# Shaping a minibinder against a TolC family protein

The target is a TolC family protein from Roseimicrobium sp. ORNL1, possibly just one domain of it. Its site is mostly helical, with hydrophobic side chains interspersed among polar and charged ones.

Target sequence: MACVARLSRQQTSQVKTAIDTVLLEVSISTREVGTSYRETHAKYEAVQAFTEDLATLEARRAVQDLRDEGQVASYLDTMLDAQDRRSRAEEEFIRSAANYQIAIVNLQRAKGQLLNYSEISVVRSRDDATNLPQLNLVKRPKDGKATQGVNAGK

The starting binder has 64 residues and three helices: MDEAFDLMLEMYDEIQEIVRTAPYEELEAKLDKLEKKWQKKTAGNPFLSSEVKEYFSRIRSLMQ

Structure prediction before any mutation:
Amino acid sequence: MACVARLSRQQTSQVKTAIDTVLLEVSISTREVGTSYRETHAKYEAVQAFTEDLATLEARRAVQDLRDEGQVASYLDTMLDAQDRRSRAEEEFIRSAANYQIAIVNLQRAKGQLLNYSEISVVRSRDDATNLPQLNLVKRPKDGKATQGVNAGK
Amino acid sequence: MDEAFDLMLEMYDEIQEIVRTAPYEELEAKLDKLEKKWQKKTAGNPFLSSEVKEYFSRIRSLMQ
């Protein structure tokens, strides 16, 4: 190539700028993954807390003397409110888990790769609670898979 | 997990410092030393070790 006998200062500066740009994109994406991971974990803990609240209310019914309609109605209202709070926390958790998966995909793009194995590296556990620390596949469908043979193995 | 993200961000900062301050002809040698440092530092965590290798591979491809 007749016009490129040596690396110019412009060419070396362009390479350094390209590297700096990639590092900036990866840094931003890494922070987004970390933030969304922490949010998902917090939402999971909220779901567990509301689930425990419901269990406590159900246990109280077993020992409570519900002799009149006012006491029954008050207890039912309290139960419905607790169920609503848990349902809302479950929605928040699902949304935050989806955002975490999006952040993971964005990080892979910033690295200049689309890693199809990021979906294959799904944790073997199919239990949402068991998977939460890893968070990348709390919705692993193994529990709901068809009856046989064609597992999503390797 | 917070520790893993903090380690990766620290590594990015070190790479960025080398890229910004080192002469271009010294860049590959300094990045090679840095990669060895981080491979050793992350050897106990296969996930982090793999990420270190992948990042340095990407950086080298930009230097072609």

All structures and outcomes are computed rather than measured, reflecting how a model judges each variant's interface. Each trial changes the reference, meaning the best binder so far. Residues belong to the binder unless attributed to the target.

## 1. P23F/Y24F

Does P23F/Y24F weaken or strengthen binding? It weakens predicted binding. In the reference, loop residue P23 grazes target K16, while Y24 on helix 2 rests against target L7, T12 and V15. The variant cannot be placed reliably, so the cost could lie in losing proline's rigidity, tyrosine's hydroxyl or both.

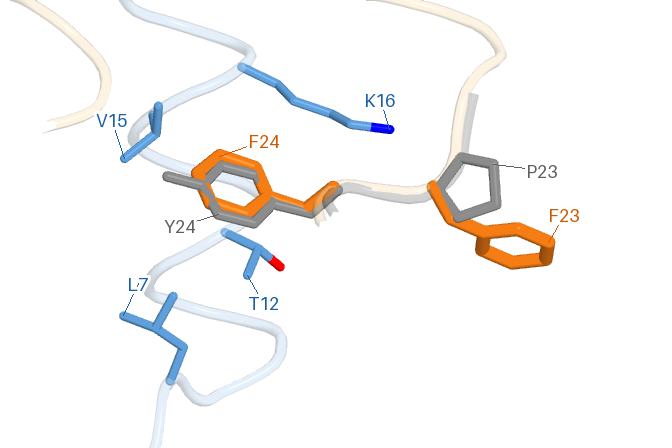
P23F/Y24F overlaid on the earlier pose, with old side chains gray, new ones orange and target L7, T12, V15 and K16 blue. The close-ups each come from a single predicted structure, whose polar contacts are dashed; the description keeps to bonds found in a majority of the models.

## 2. D2S/Y12L

Is D2S/Y12L neutral for binding? No, it is predicted to help, and it becomes the reference. On helix 1, S2 gives up a salt bridge to target R38. Y12 touched target V26, S27 and T30, hydrogen-bonding to the last; L12 keeps only V26. The binder shifts, bringing L62 against target Y117. Leucine may suit the nonpolar valine, though neither change is tested alone.

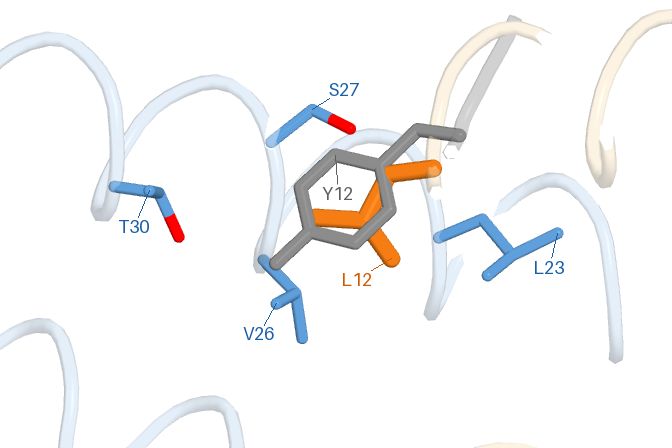
Y12L beside target L23, V26, S27 and T30.

## 3. F5N/E51A/Y55I

Would ordering F5N/E51A/Y55I give me a better binder? No, the model expects an equivalent one, so the reference stays. N5 trades phenylalanine's packing against target V33 and G34 for a hydrogen bond to the target T30 backbone. On helix 3, I55 leaves target V26 and L114 for K111. A51 loses its salt bridge to that lysine, but E54 forms one, perhaps compensating.

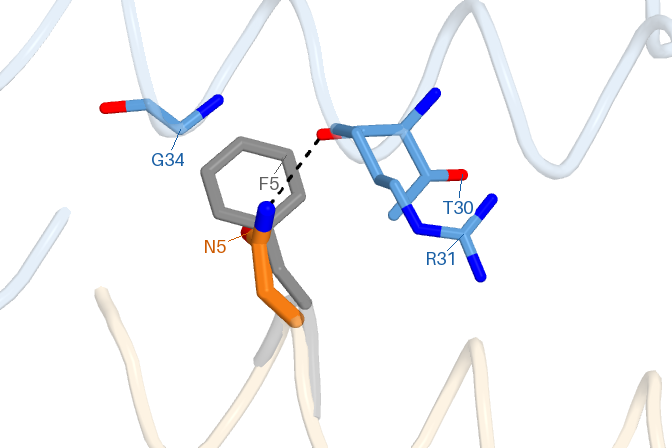
F5N near target T30, R31 and G34, with the old binder overlaid on the new pose.

## 4. F5L/L9Y/Y55F

Does F5L/L9Y/Y55F strengthen or weaken binding? It weakens it sharply in the model, leaving no dependable pose. In the reference, F5 and L9 cover the target helix between S27 and G34, and Y55 meets target V26 and L114. Tyrosine may be too bulky at position 9, but the other changes could contribute.

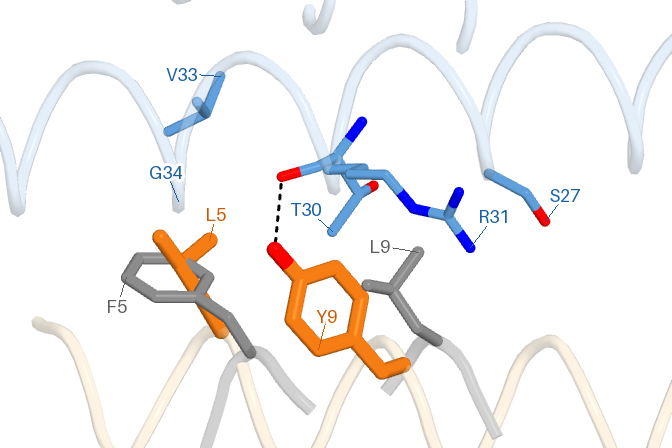
L9Y and F5L with target S27, T30, R31, V33 and G34.

## 5. L9F/I59A

Is L9F/I59A a neutral change? No, it is predicted to be very harmful. L9 lay against target S27, T30 and R31, while I59 on helix 3 brushed target I19 and L23. The new placement is uncertain, but a second setback involving a ring at position 9 suggests crowding.

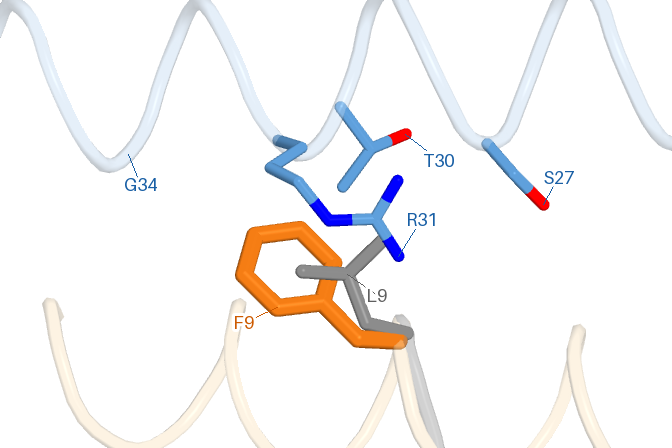
L9F overlaid on the earlier pose, near target S27, T30, R31 and G34.

## 6. D6N/R58Q/I59T

Would D6N/R58Q/I59T give me a better binder? No, a worse one is predicted. Uncharged N6 loses the salt bridge to target R38, a plausible cost. Q58 moves from target L114 and L115 to K111, hydrogen-bonding to its backbone, while T59 remains in only light contact.

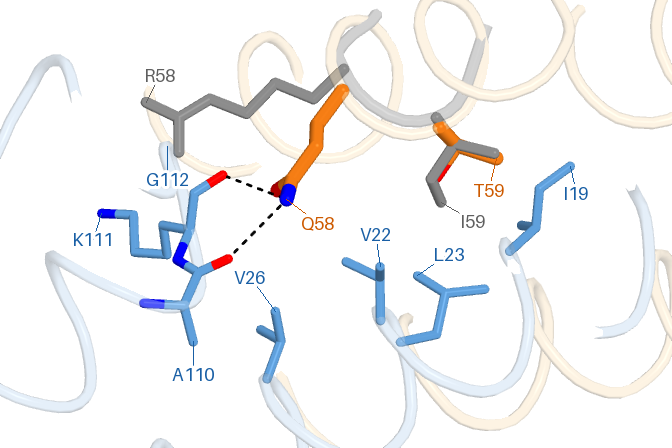
R58Q and I59T among target I19, L23 and K111.

## 7. Y24D/Y55W

Does Y24D/Y55W loosen or tighten binding? Predicted binding loosens greatly, and no trustworthy pose emerges. Both tyrosines covered nonpolar surface: target L7 and V15 for Y24, and target V26 and L114 for Y55. Small, charged aspartate probably suits its patch poorly, and tryptophan may not fit.

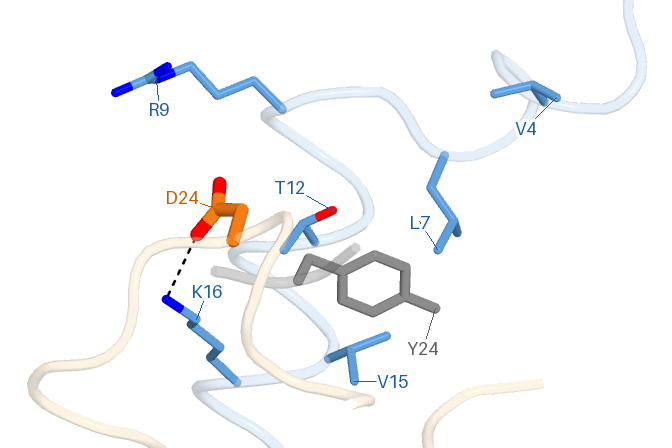
Y24D near target L7, T12, V15 and K16.

## 8. D6E/L9K

Is D6E/L9K neutral as far as binding goes? No, computed binding falls steeply. E6 preserves the salt bridge to target R38, but K9 loses leucine's contacts with target S27 and T30, touching only R31. Placing a positive charge beside that arginine seems the likelier problem.

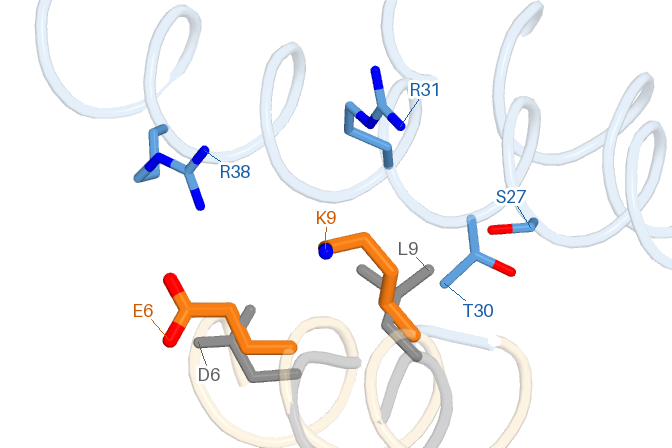
D6E/L9K facing target S27, T30, R31 and R38.

## 9. Q16R/S61G

Would ordering Q16R/S61G improve on what I have? Yes, a better binder is predicted, and it becomes the reference. On helix 1, R16 replaces glutamine's hydrogen bond to target D20 with a salt bridge and lies along target L23 and L24. Its charged tip and long stem plausibly suit this mixed surface. G61 loses only a glancing contact with target S118.

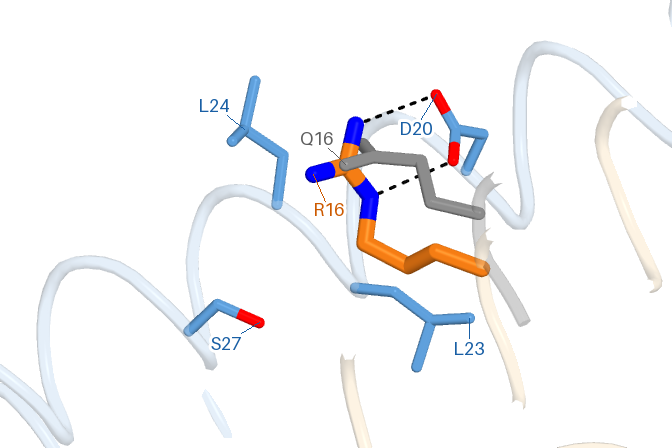
Q16R beside target D20, L23, L24 and S27.

## 10. M8L/R58D

Does M8L/R58D weaken or strengthen binding? Neither; predicted binding is steady, and the reference stays. L8 just reaches target T30, whereas M8 had no lasting contact. D58 lets go of target L115 and the K111 backbone but keeps L114, suggesting that position 58 needs no positive charge.

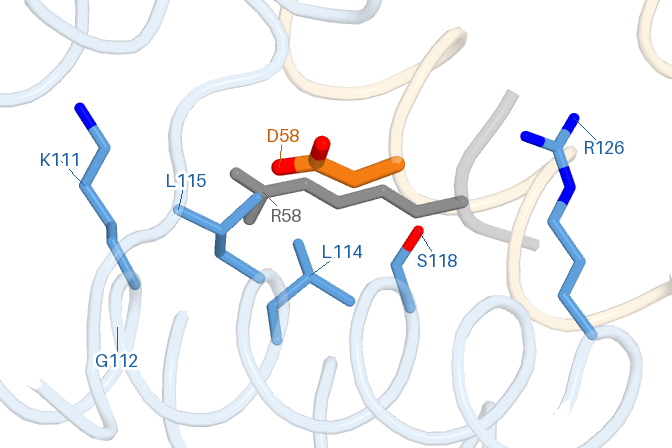
R58D near target K111, L114, L115 and S118.

## 11. A4N/R16K

Is A4N/R16K neutral? No, it is predicted to be detrimental. Position 4 makes no steady contact in either form. The new lysine keeps target L23 and hydrogen-bonds to target S27, but loses L24 and the D20 salt bridge. Positive charge alone apparently does not replace arginine.

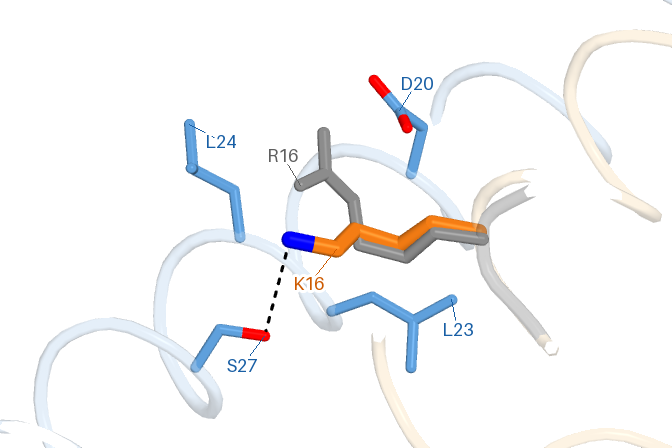
R16K with target D20, L23, L24 and S27.

## 12. A4N/R58A

Would A4N/R58A get me a better binder? No, the prediction is about equal, so the reference stands. A58 retains target L114 while dropping arginine's other contacts. A4N is tolerated here, which points to R16K as the cause of the previous loss.

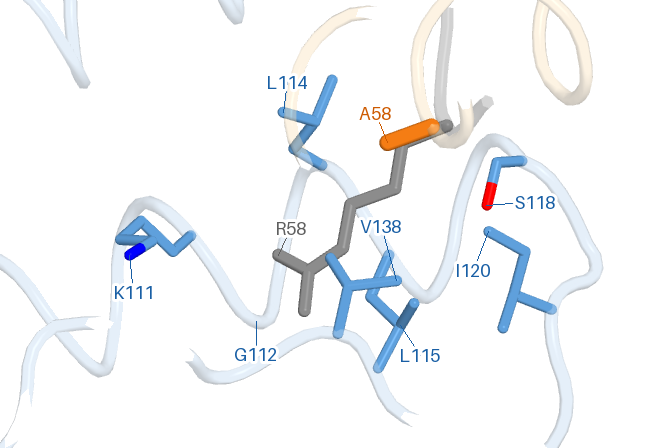
R58A near target K111, L114, L115 and S118.

## 13. D6W/R16A/G61T

Does D6W/R16A/G61T help or hurt binding? It hurts predicted binding badly. W6 still touches target R38 but cannot pair with its charge, and short A16 scarcely reaches target D20 and L23. Position 61 stays off the interface. Losing two salt bridges probably matters, although the whole binder also shifts.

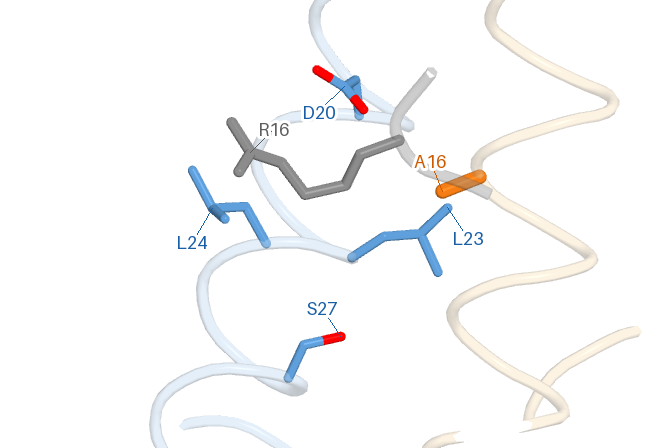
R16A opposite target D20, L23, L24 and S27.

## 14. S2D/L12M/Y55L

Is S2D/L12M/Y55L neutral for binding? No, the model finds it strongly detrimental. D2 regains its salt bridge to target R38, and M12 adds target L23. However, L55 only skims target L23 and L114, where tyrosine covered V26, K111 and L114. Since trial 3 tolerated isoleucine here, losing the ring does not fully explain the drop.

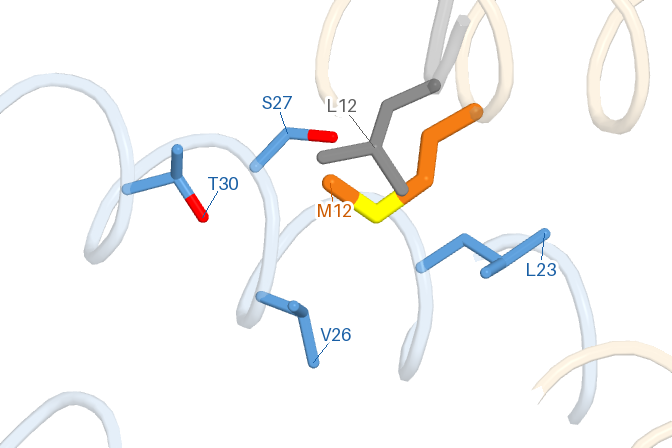
L12M beside target L23, V26, S27 and T30.

## 15. R16H/R20W

Would ordering R16H/R20W give me a better binder? No, a far worse one is expected. Shorter, mostly uncharged H16 hydrogen-bonds to target D20 but loses the salt bridge and the packing against target L23 and L24. W20 hardly meets target D20, where R20 rested. Removing both arginines likely leaves this acid poorly matched.

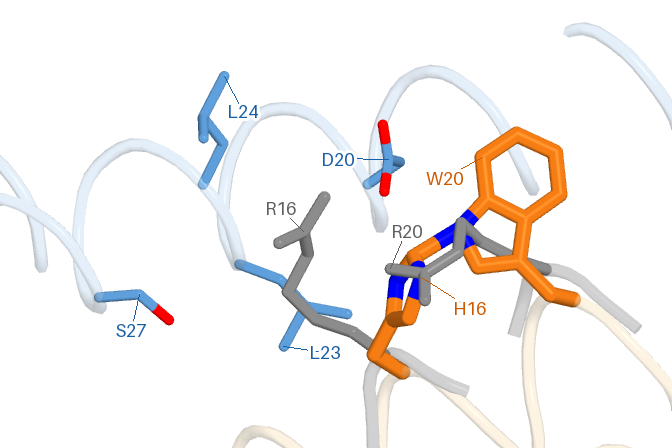
R16H/R20W around target D20, L23, L24 and S27.

## 16. L9T/R58D/L62M

Does L9T/R58D/L62M weaken or strengthen binding? It strengthens predicted binding and becomes the reference. On helix 3, flexible M62 keeps target I19 and exchanges L114 for A18, Y117 and S118, while D58 meets target L114, L115 and S118. Small T9 touches only target R31, perhaps making room for D13, which gains a salt bridge to R31 and a hydrogen bond to target S27. No single change can take the credit.

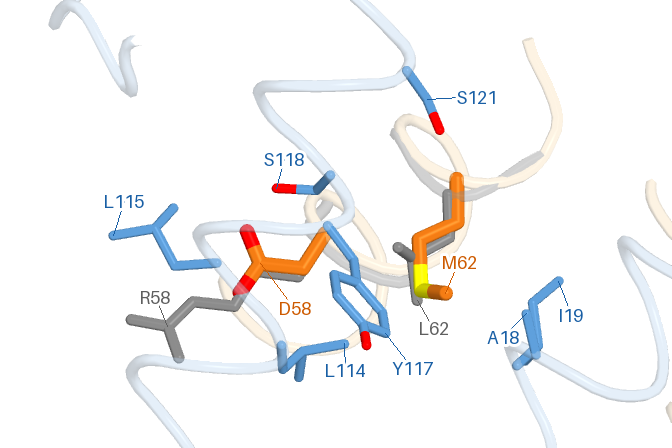
L62M and R58D among target A18, I19, L114, L115, Y117 and S118.

## 17. L12I/R16K

Is L12I/R16K a neutral change? No, predicted binding declines. I12 adds target L23 to V26 and S27, and the lysine keeps the salt bridge to target D20 and the packing against L23 and L24. These contacts do not explain the loss, though it echoes trial 11.

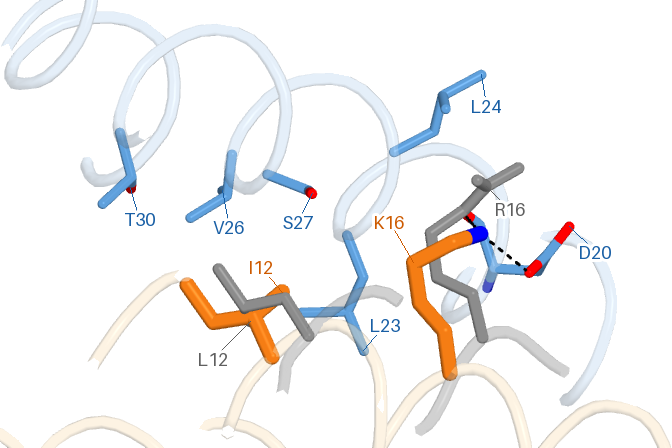
L12I/R16K along target D20, L23, L24, V26 and S27.

## 18. Y24W/I59W

Would Y24W/I59W give me a better binder than I have now? No, the model predicts a much worse one. W24 keeps tyrosine's partners, but W59 loses target L23 and the binder shifts. Tryptophan may be too large for position 59.

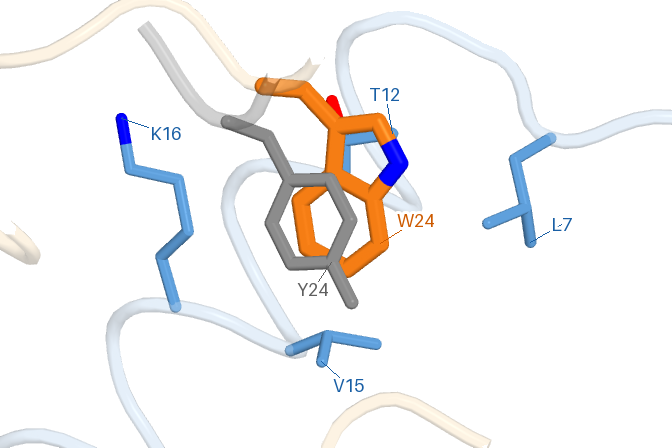
Y24W against target L7, T12, V15 and K16.

## What the target wants

The best design comes from trial 16 and carries D2S/L9T/Y12L/Q16R/R58D/S61G/L62M. Its interface is modelled confidently, and it is predicted to bind far better than the start.

Final sequence: MSEAFDLMTEMLDEIREIVRTAPYEELEAKLDKLEKKWQKKTAGNPFLSSEVKEYFSDIRGMMQ

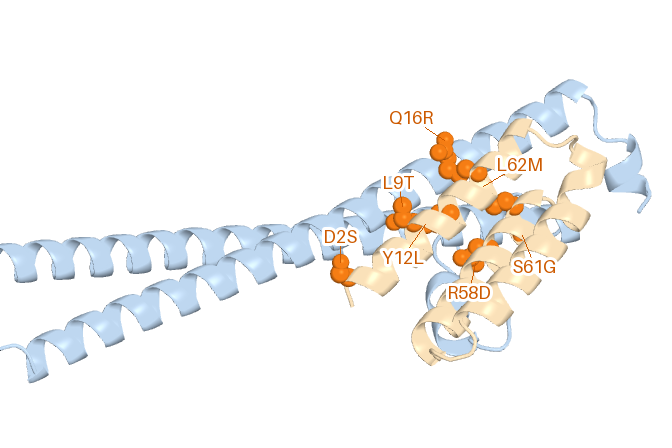
The final complex, with the target pale blue, the binder pale orange and side chains that differ from the start as orange spheres.

Along helix 1, the predictions favor complementary charges: D6 for target R38, D13 for target R31, and arginine at 16 for target D20 and its neighboring leucines. They also favor leucine at 12 and a compact residue at 9, while V19 and A22 make backbone hydrogen bonds with target K16.

Elsewhere, the favored design relies largely on packing: Y24 against target L7 and V15, Y55 against target V26 and L114, I59 against target L23, and M62 between target I19 and Y117. Position 58 appears permissive.

Because changes came in groups, the warnings are inferences. The predictions favor avoiding rings or lysine at 9, keeping the acid at 6, and leaving R16, Y24 and I59 in place.